# Mutating a nanobody against a Stutzerimonas phage tail assembly chaperone

The starting design was a 114-residue nanobody that sat on a mostly helical surface of its target, a phage tail assembly chaperone from Stutzerimonas. All structures and shifts in binding described here were computed, and none was checked by experiment.

Target sequence: MTTKKAAIDKPFNLADFFTVPVAQAGKPLPLKKPDGTETEYHLMVLGVDAPAARQALLAVQRLFRDERNDKMTDDEKQAIAERASLQYRTALVAGWNLPIEFNKEAVGDLLTNNPGLSLEIEQFSGDRTRFFASTLAA

Starting nanobody: QVQLVETGGGLVQPGGSLRLSCTASGFAFRIFDMTWYRQAPGKQRELVAVIEAIDGSTNYTDSVRGRFTISRDNTKNMVYLQMNSLKPEDTAVYYCNVRWGTSWGQGTQVTVSS

Predicted complex (target, then binder):
Amino acid sequence: MTTKKAAIDKPFNLADFFTVPVAQAGKPLPLKKPDGTETEYHLMVLGVDAPAARQALLAVQRLFRDERNDKMTDDEKQAIAERASLQYRTALVAGWNLPIEFNKEAVGDLLTNNPGLSLEIEQFSGDRTRFFASTLAA
Amino acid sequence: QVQLVETGGGLVQPGGSLRLSCTASGFAFRIFDMTWYRQAPGKQRELVAVIEAIDGSTNYTDSVRGRFTISRDNTKNMVYLQMNSLKPEDTAVYYCNVRWGTSWGQGTQVTVSS
């Protein structure tokens, strides 16, 4: 007699509580045209628990440390804050299904020219309820 | 465009407590050290507390250490200042900002009357 009893009882799996592997694999964030039209395209966005997302956070902290200058103007400070924000959010995008080869320069251009998407990437990455439920929403 | 909205100020007697809140938008909140400043009448704005982005480490100016607690919620893009054992010299307008910030909100008035 083989494993008939095991088929009835759902086995416990500690990995069901892991966030890191899923966060690192990323989840699809659907792309919409500016008029709200849905498309077949998506960005693959890392969750905040991803090692790569953690490394991106550390990288912008180094940028802030290296750029610090007590004599900076307000405009110079604002430019650094904007560049660091773009760098961080670009690093959260790990891939896409667009009909062009994935590249980080194109991600940067997209986020610079679509501030709403730029914000949504960070919000999606950090919203655990939305991020981990995305397969049900897809 | 960075926006900062401070709330939670008020009139309180010495020894009382208040909790200030700051809603922050217009930037990647997660990556910035966040600060509270205060400005008393006739004085320059001074740093009160800092909370670091990387690990949540905190630091305080000497006059509030042990009485004030800064905290943050990265999921809500909020910063808080819990103020206990308030003294008349804590009377000021309180402002939050990013550590690199150049935009200021309206602030929230805290008045500690003897």

Numbering runs sequentially along each chain, with no antibody scheme applied. In CDR1, the backbone of F27, A28, F29 and I31 hydrogen-bonded to target R89, S85, E122 and Q61, respectively, while I31 and F32 lay against hydrophobic side chains. CDR2 placed I54 on target L57, L58 and Q61. In CDR3, W100 rested on target F64, R68, M72 and K77, and T102 on target D74 and K77.

Each round made one mutation in the best design so far, called the reference.

## CDR1 and CDR2 on the target helices

Round 1 compared A53I with the reference: predicted binding was far weaker. This CDR2 alanine had only grazed target L57 and Q61. Isoleucine packed against both, and binder R30 picked up target V48, but the backbone hydrogen bond from binder I31 to target Q61 disappeared. The added bulk may have disturbed how the neighbouring CDR1 was seated.

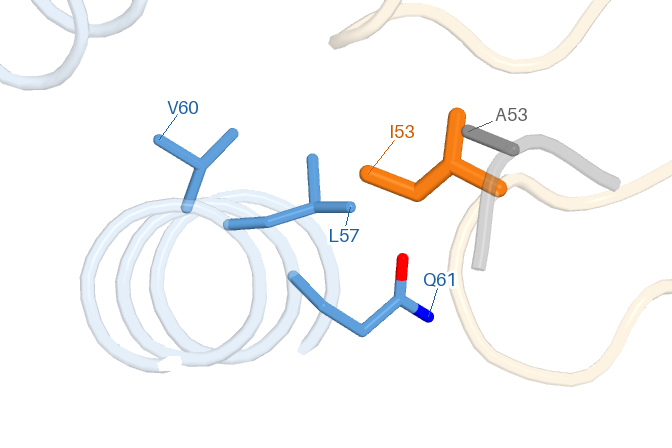
A53I beside target L57, V60 and Q61, with the old side chain in gray, the new one in orange and target residues in blue. In every panel, a dashed line is a polar contact in that particular model; the discussion ignores those that don't recur across predictions.

Round 2's F32I variant was one to drop, as it was predicted to bind worse. The CDR1 phenylalanine had spanned target F64 and A81, whereas isoleucine reached only F64. Binder F27 also lost its backbone bond to target R89, and CDR3 lost contact with target M72 and D74. A shorter, branched side chain apparently could not replace the ring, despite being hydrophobic too.

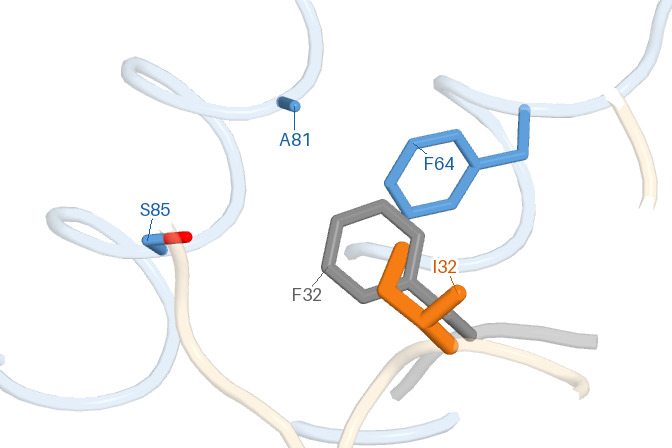
F32I with target F64, A81 and S85.

In round 3, the I31W variant was expected to bind the target far worse. Isoleucine had nestled among target L57, V60, F64, A84 and Y88. With tryptophan, the nanobody could not be placed reliably, so there were no trustworthy new contacts to read. Most likely the indole was too big for that hydrophobic pocket.

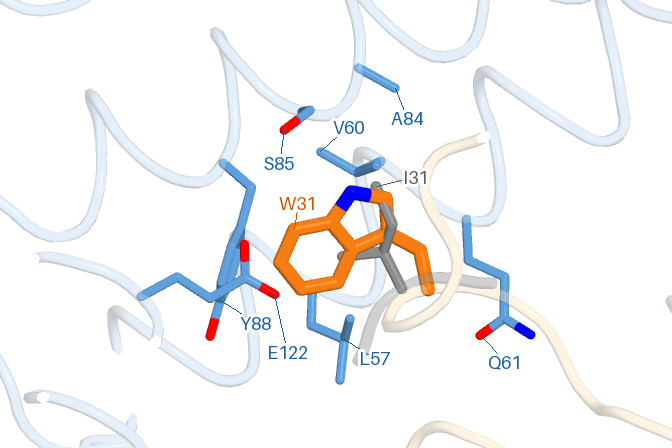
I31W among target L57, V60, Q61, A84 and Y88.

Round 4 set R30T against the reference: stronger predicted binding. The CDR1 arginine had lain on target L57 and Y88, with its positive charge close to that of target R54. Threonine kept the Y88 contact and packed against target E122, hydrogen-bonding to it through both backbone and side chain. Elsewhere, binder V2 met target Q78, and binder T102 left target D74.

The gain plausibly came from relieving charge repulsion and offering a hydroxyl to the glutamate, though this mutation could not separate those effects. R30T was carried forward in the new reference.

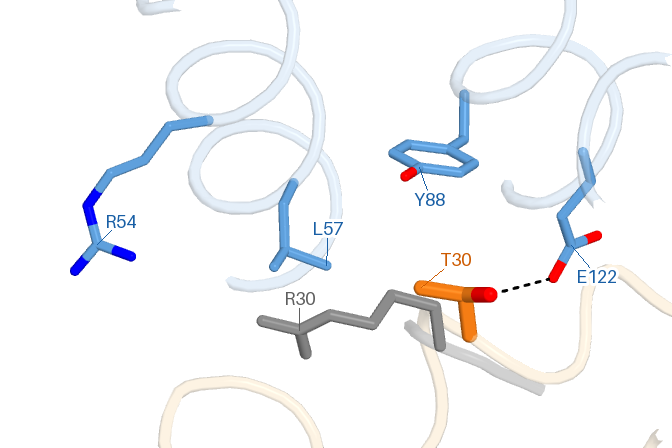
R30T with target R54, L57, Y88 and E122.

The F32G variant of round 5 was dropped, with far worse predicted binding. Glycine removed the ring that had covered target F64 and A81, and no dependable binding mode emerged. Taken with F32I, this suggested that the site needed phenylalanine's reach and broad face. Glycine may also have loosened the loop.

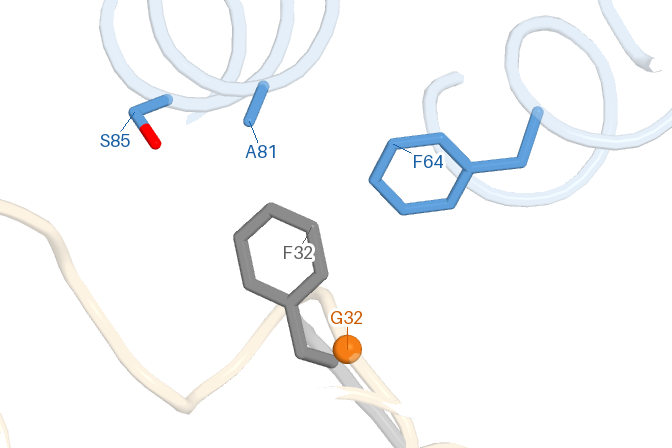
F32G laid onto the earlier design's pose, near target F64, A81 and S85.

## The CDR3 edge of the interface

In round 6, the T102R variant was computed to bind far worse. Threonine had only brushed target K77 in the reference. Arginine packed against K77, formed a salt bridge with target D70 and hydrogen-bonded to that residue's backbone. Meanwhile, binder W100 came off target M72 and K77, and binder V2 off target Q78. An exposed salt bridge often contributes little because water competes for both charges, and here it seemingly did not repay the lost packing.

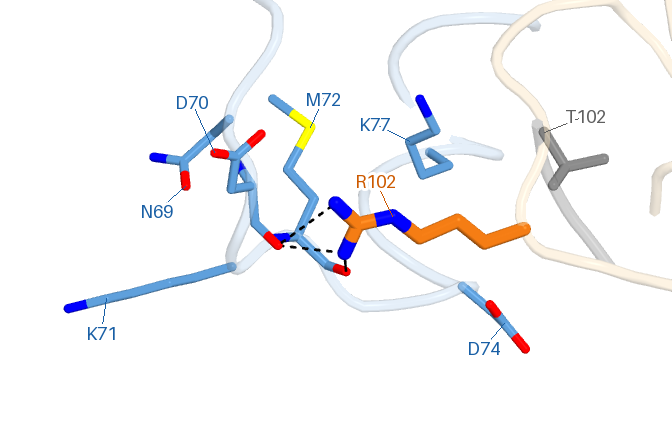
T102R near target D70, M72, D74 and K77, with the old binder laid onto the new pose.

## Around target S85, Y88 and Q61

Round 7 was A28I versus the reference: far weaker, by prediction. This CDR1 alanine had sat against target S85 and R89 while its backbone bonded to S85. The isoleucine variant gave no credible docked structure. A backbone hydrogen bond holds the chains close together, which probably left little room for more than a methyl group.

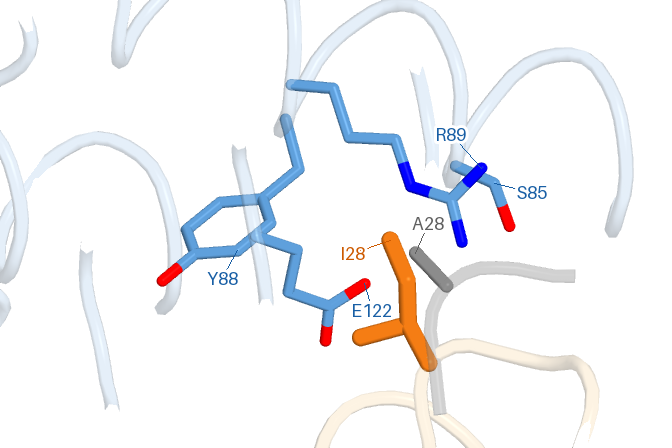
A28I with target S85, Y88, R89 and E122.

Round 8's I31V variant was a drop, predicted to bind far worse. Valine kept the backbone bond to target Q61 and still touched L57, V60 and Y88, but it no longer reached F64 or A84. Binder W100 also lost target M72, K77 and I80. That was a large penalty for trimming one carbon. Together with I31W, it pointed to a pocket closely matched to isoleucine.

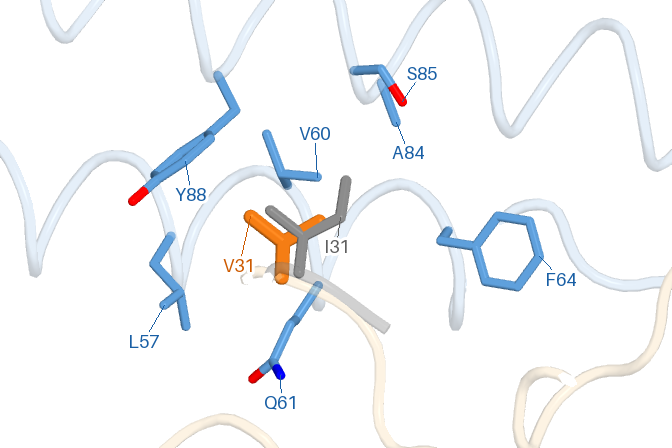
I31V among target L57, V60, F64, A84 and Y88.

In round 9, the A53R variant was modelled as binding worse. Where alanine had skimmed target L57 and Q61, arginine pressed on Q61. Binder I31 lost its backbone bond to that glutamine, and binder I54 lost its packing there. A53I had broken the same bond with very different chemistry, so crowding around target Q61 was the likely common cause.

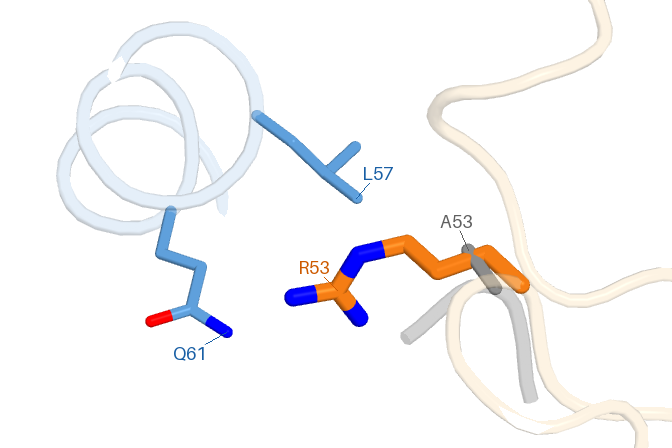
A53R beside target L57 and Q61.

Round 10 compared A28L with the reference: much weaker computed binding. Alanine's close fit against target S85 and R89 gave way to a complex too uncertain to interpret. Leucine branches farther from the backbone than isoleucine, yet both fared badly, which implicated size more than branching.

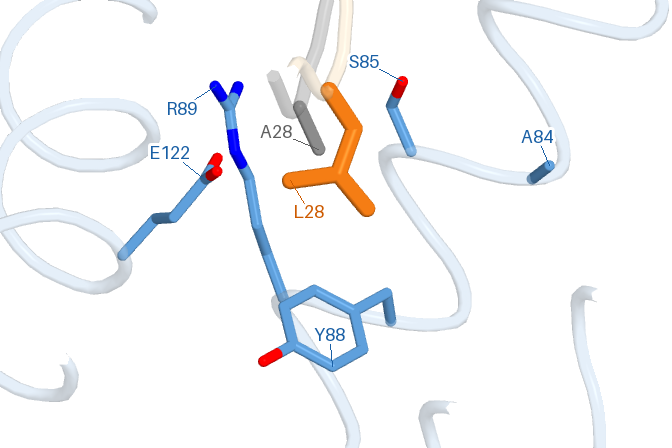
A28L laid onto the earlier design's pose, near target S85, Y88 and R89.

## The CDR3 and CDR2 flanks

The G101L variant in round 11 was a keeper, predicted to bind the target better. This CDR3 glycine had hardly touched target K77, and leucine packed against it. Binder T102 gained a hydrogen bond to target D74, while binder V2 lost target Q78. Lysine's long hydrocarbon stem can make a good partner for leucine, and replacing glycine may also have steadied the loop. The reference now carried R30T and G101L.

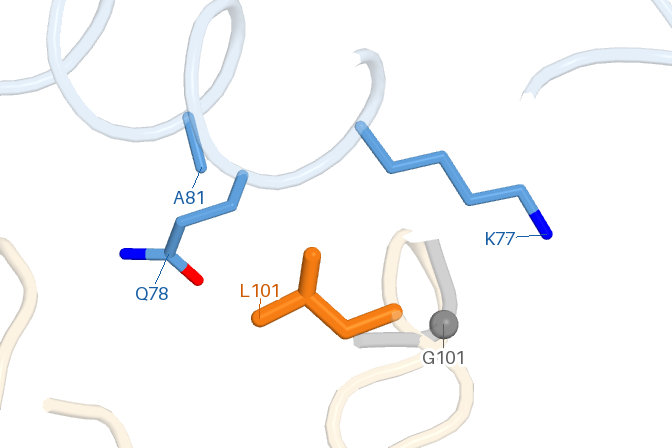
G101L with target K77, Q78 and A81.

In round 12, the W100I variant was predicted to bind about equally well. In the reference, tryptophan covered target F64, E67, R68, M72, K77 and I80 and hydrogen-bonded to the K77 backbone. Isoleucine retained only F64 and R68. The contacts did not explain why so much could be given up at no clear cost. With no gain on offer, W100 stayed.

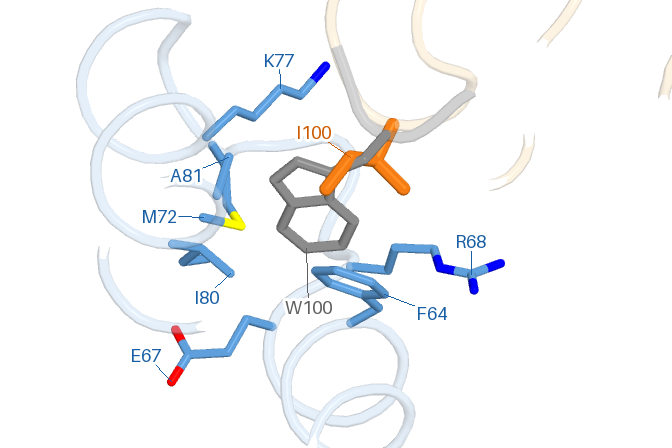
W100I with target F64, R68, M72, K77 and I80.

Round 13 put I54A against the reference: equivalent in predicted binding. The CDR2 isoleucine had packed against target R54, L57 and L58, while alanine kept just the backbone hydrogen bond to R54. The side-chain packing therefore seemed to add little overall. The reference kept I54.

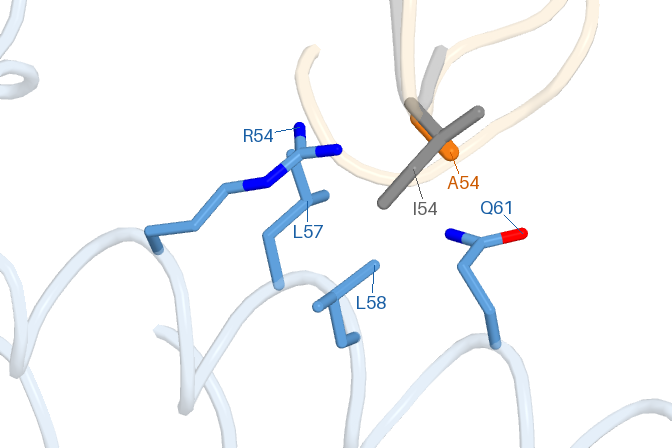
I54A with target R54, L57, L58 and Q61.

Round 14's W100Y variant was dropped for worse predicted binding. Of tryptophan's broad footprint, tyrosine held only target F64, and binder T102 lost its hydrogen bond to target D74. Smaller size alone could not account for this, since isoleucine had been tolerated. The lost T102 bond, or a poor fit of the rigid ring and its hydroxyl, may have made the difference.

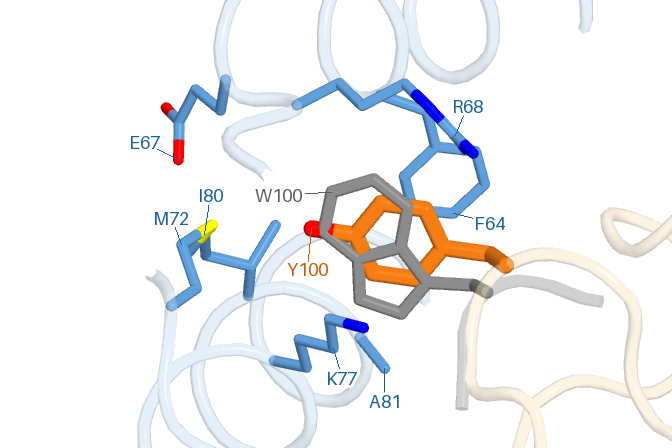
W100Y with target F64, E67, R68, M72 and K77.

In round 15, the W100M variant was expected to bind about as well as the reference. Methionine lay against target F64 and I80, giving up tryptophan's other contacts. Like isoleucine, it left the bond between binder T102 and target D74 intact. A nonpolar side chain that reached target F64 without upsetting the rest of CDR3 appeared sufficient. W100 was again retained.

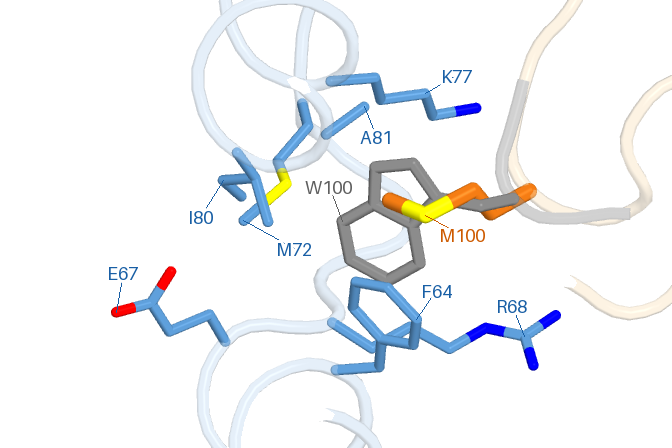
W100M with target F64, M72, K77 and I80.

## CDR1 beside target R89

Round 16 was F27I versus the reference: stronger predicted binding. Phenylalanine and isoleucine made the same backbone hydrogen bond to target R89, so the contacts offered no explanation. One possibility was that isoleucine better supported the bound shape of CDR1. F27I was carried forward.

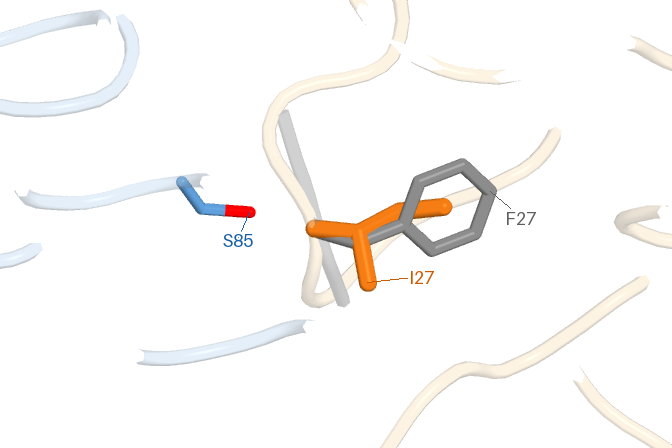
F27I near target S85.

## The interface as a whole

The best design combined F27I, R30T and G101L. It was predicted to bind far better than the starting nanobody, and its interface was modelled with confidence. The framework also took part, with binder Q1 against target Q78, and binder T75 touching target G126 and making a backbone hydrogen bond to target Q123.

Final nanobody: QVQLVETGGGLVQPGGSLRLSCTASGIAFTIFDMTWYRQAPGKQRELVAVIEAIDGSTNYTDSVRGRFTISRDNTKNMVYLQMNSLKPEDTAVYYCNVRWLTSWGQGTQVTVSS

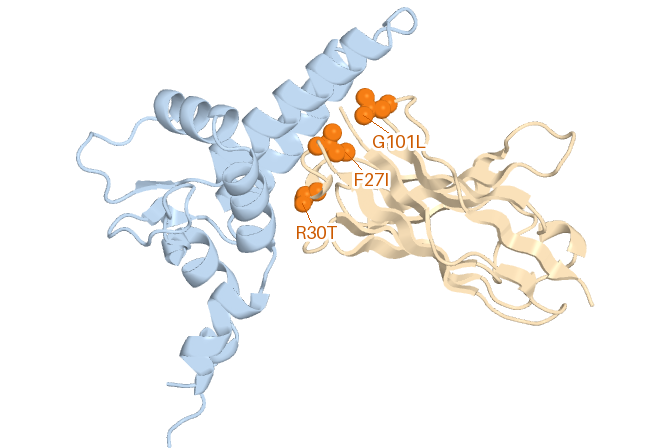
The whole final complex, with the target in pale blue, the binder in pale orange and side chains that differ from the start as orange spheres.

The predictions favored a binder built around a closely fitted CDR1, with its backbone bonded to target Q61, S85, R89 and E122. That meant a small alanine at 28, isoleucine in the pocket at 31 and phenylalanine at 32. Threonine was preferred to arginine at 30, near target E122 and R54, and isoleucine to phenylalanine at 27. In CDR3, they favored leucine at 101 against target K77 and threonine at 102 beside target D74. Binder position 100 accepted tryptophan, isoleucine or methionine, and position 54 did about as well with alanine as with isoleucine.

The predictions argued against adding bulk at binder positions 28 and 53, resizing 31, shrinking 32, or placing tyrosine at 100 or arginine at 102. On this target, a new contact was a poor trade when it came with the loss of CDR1's backbone bond to target Q61 or with disturbed packing in neighbouring CDR3 residues.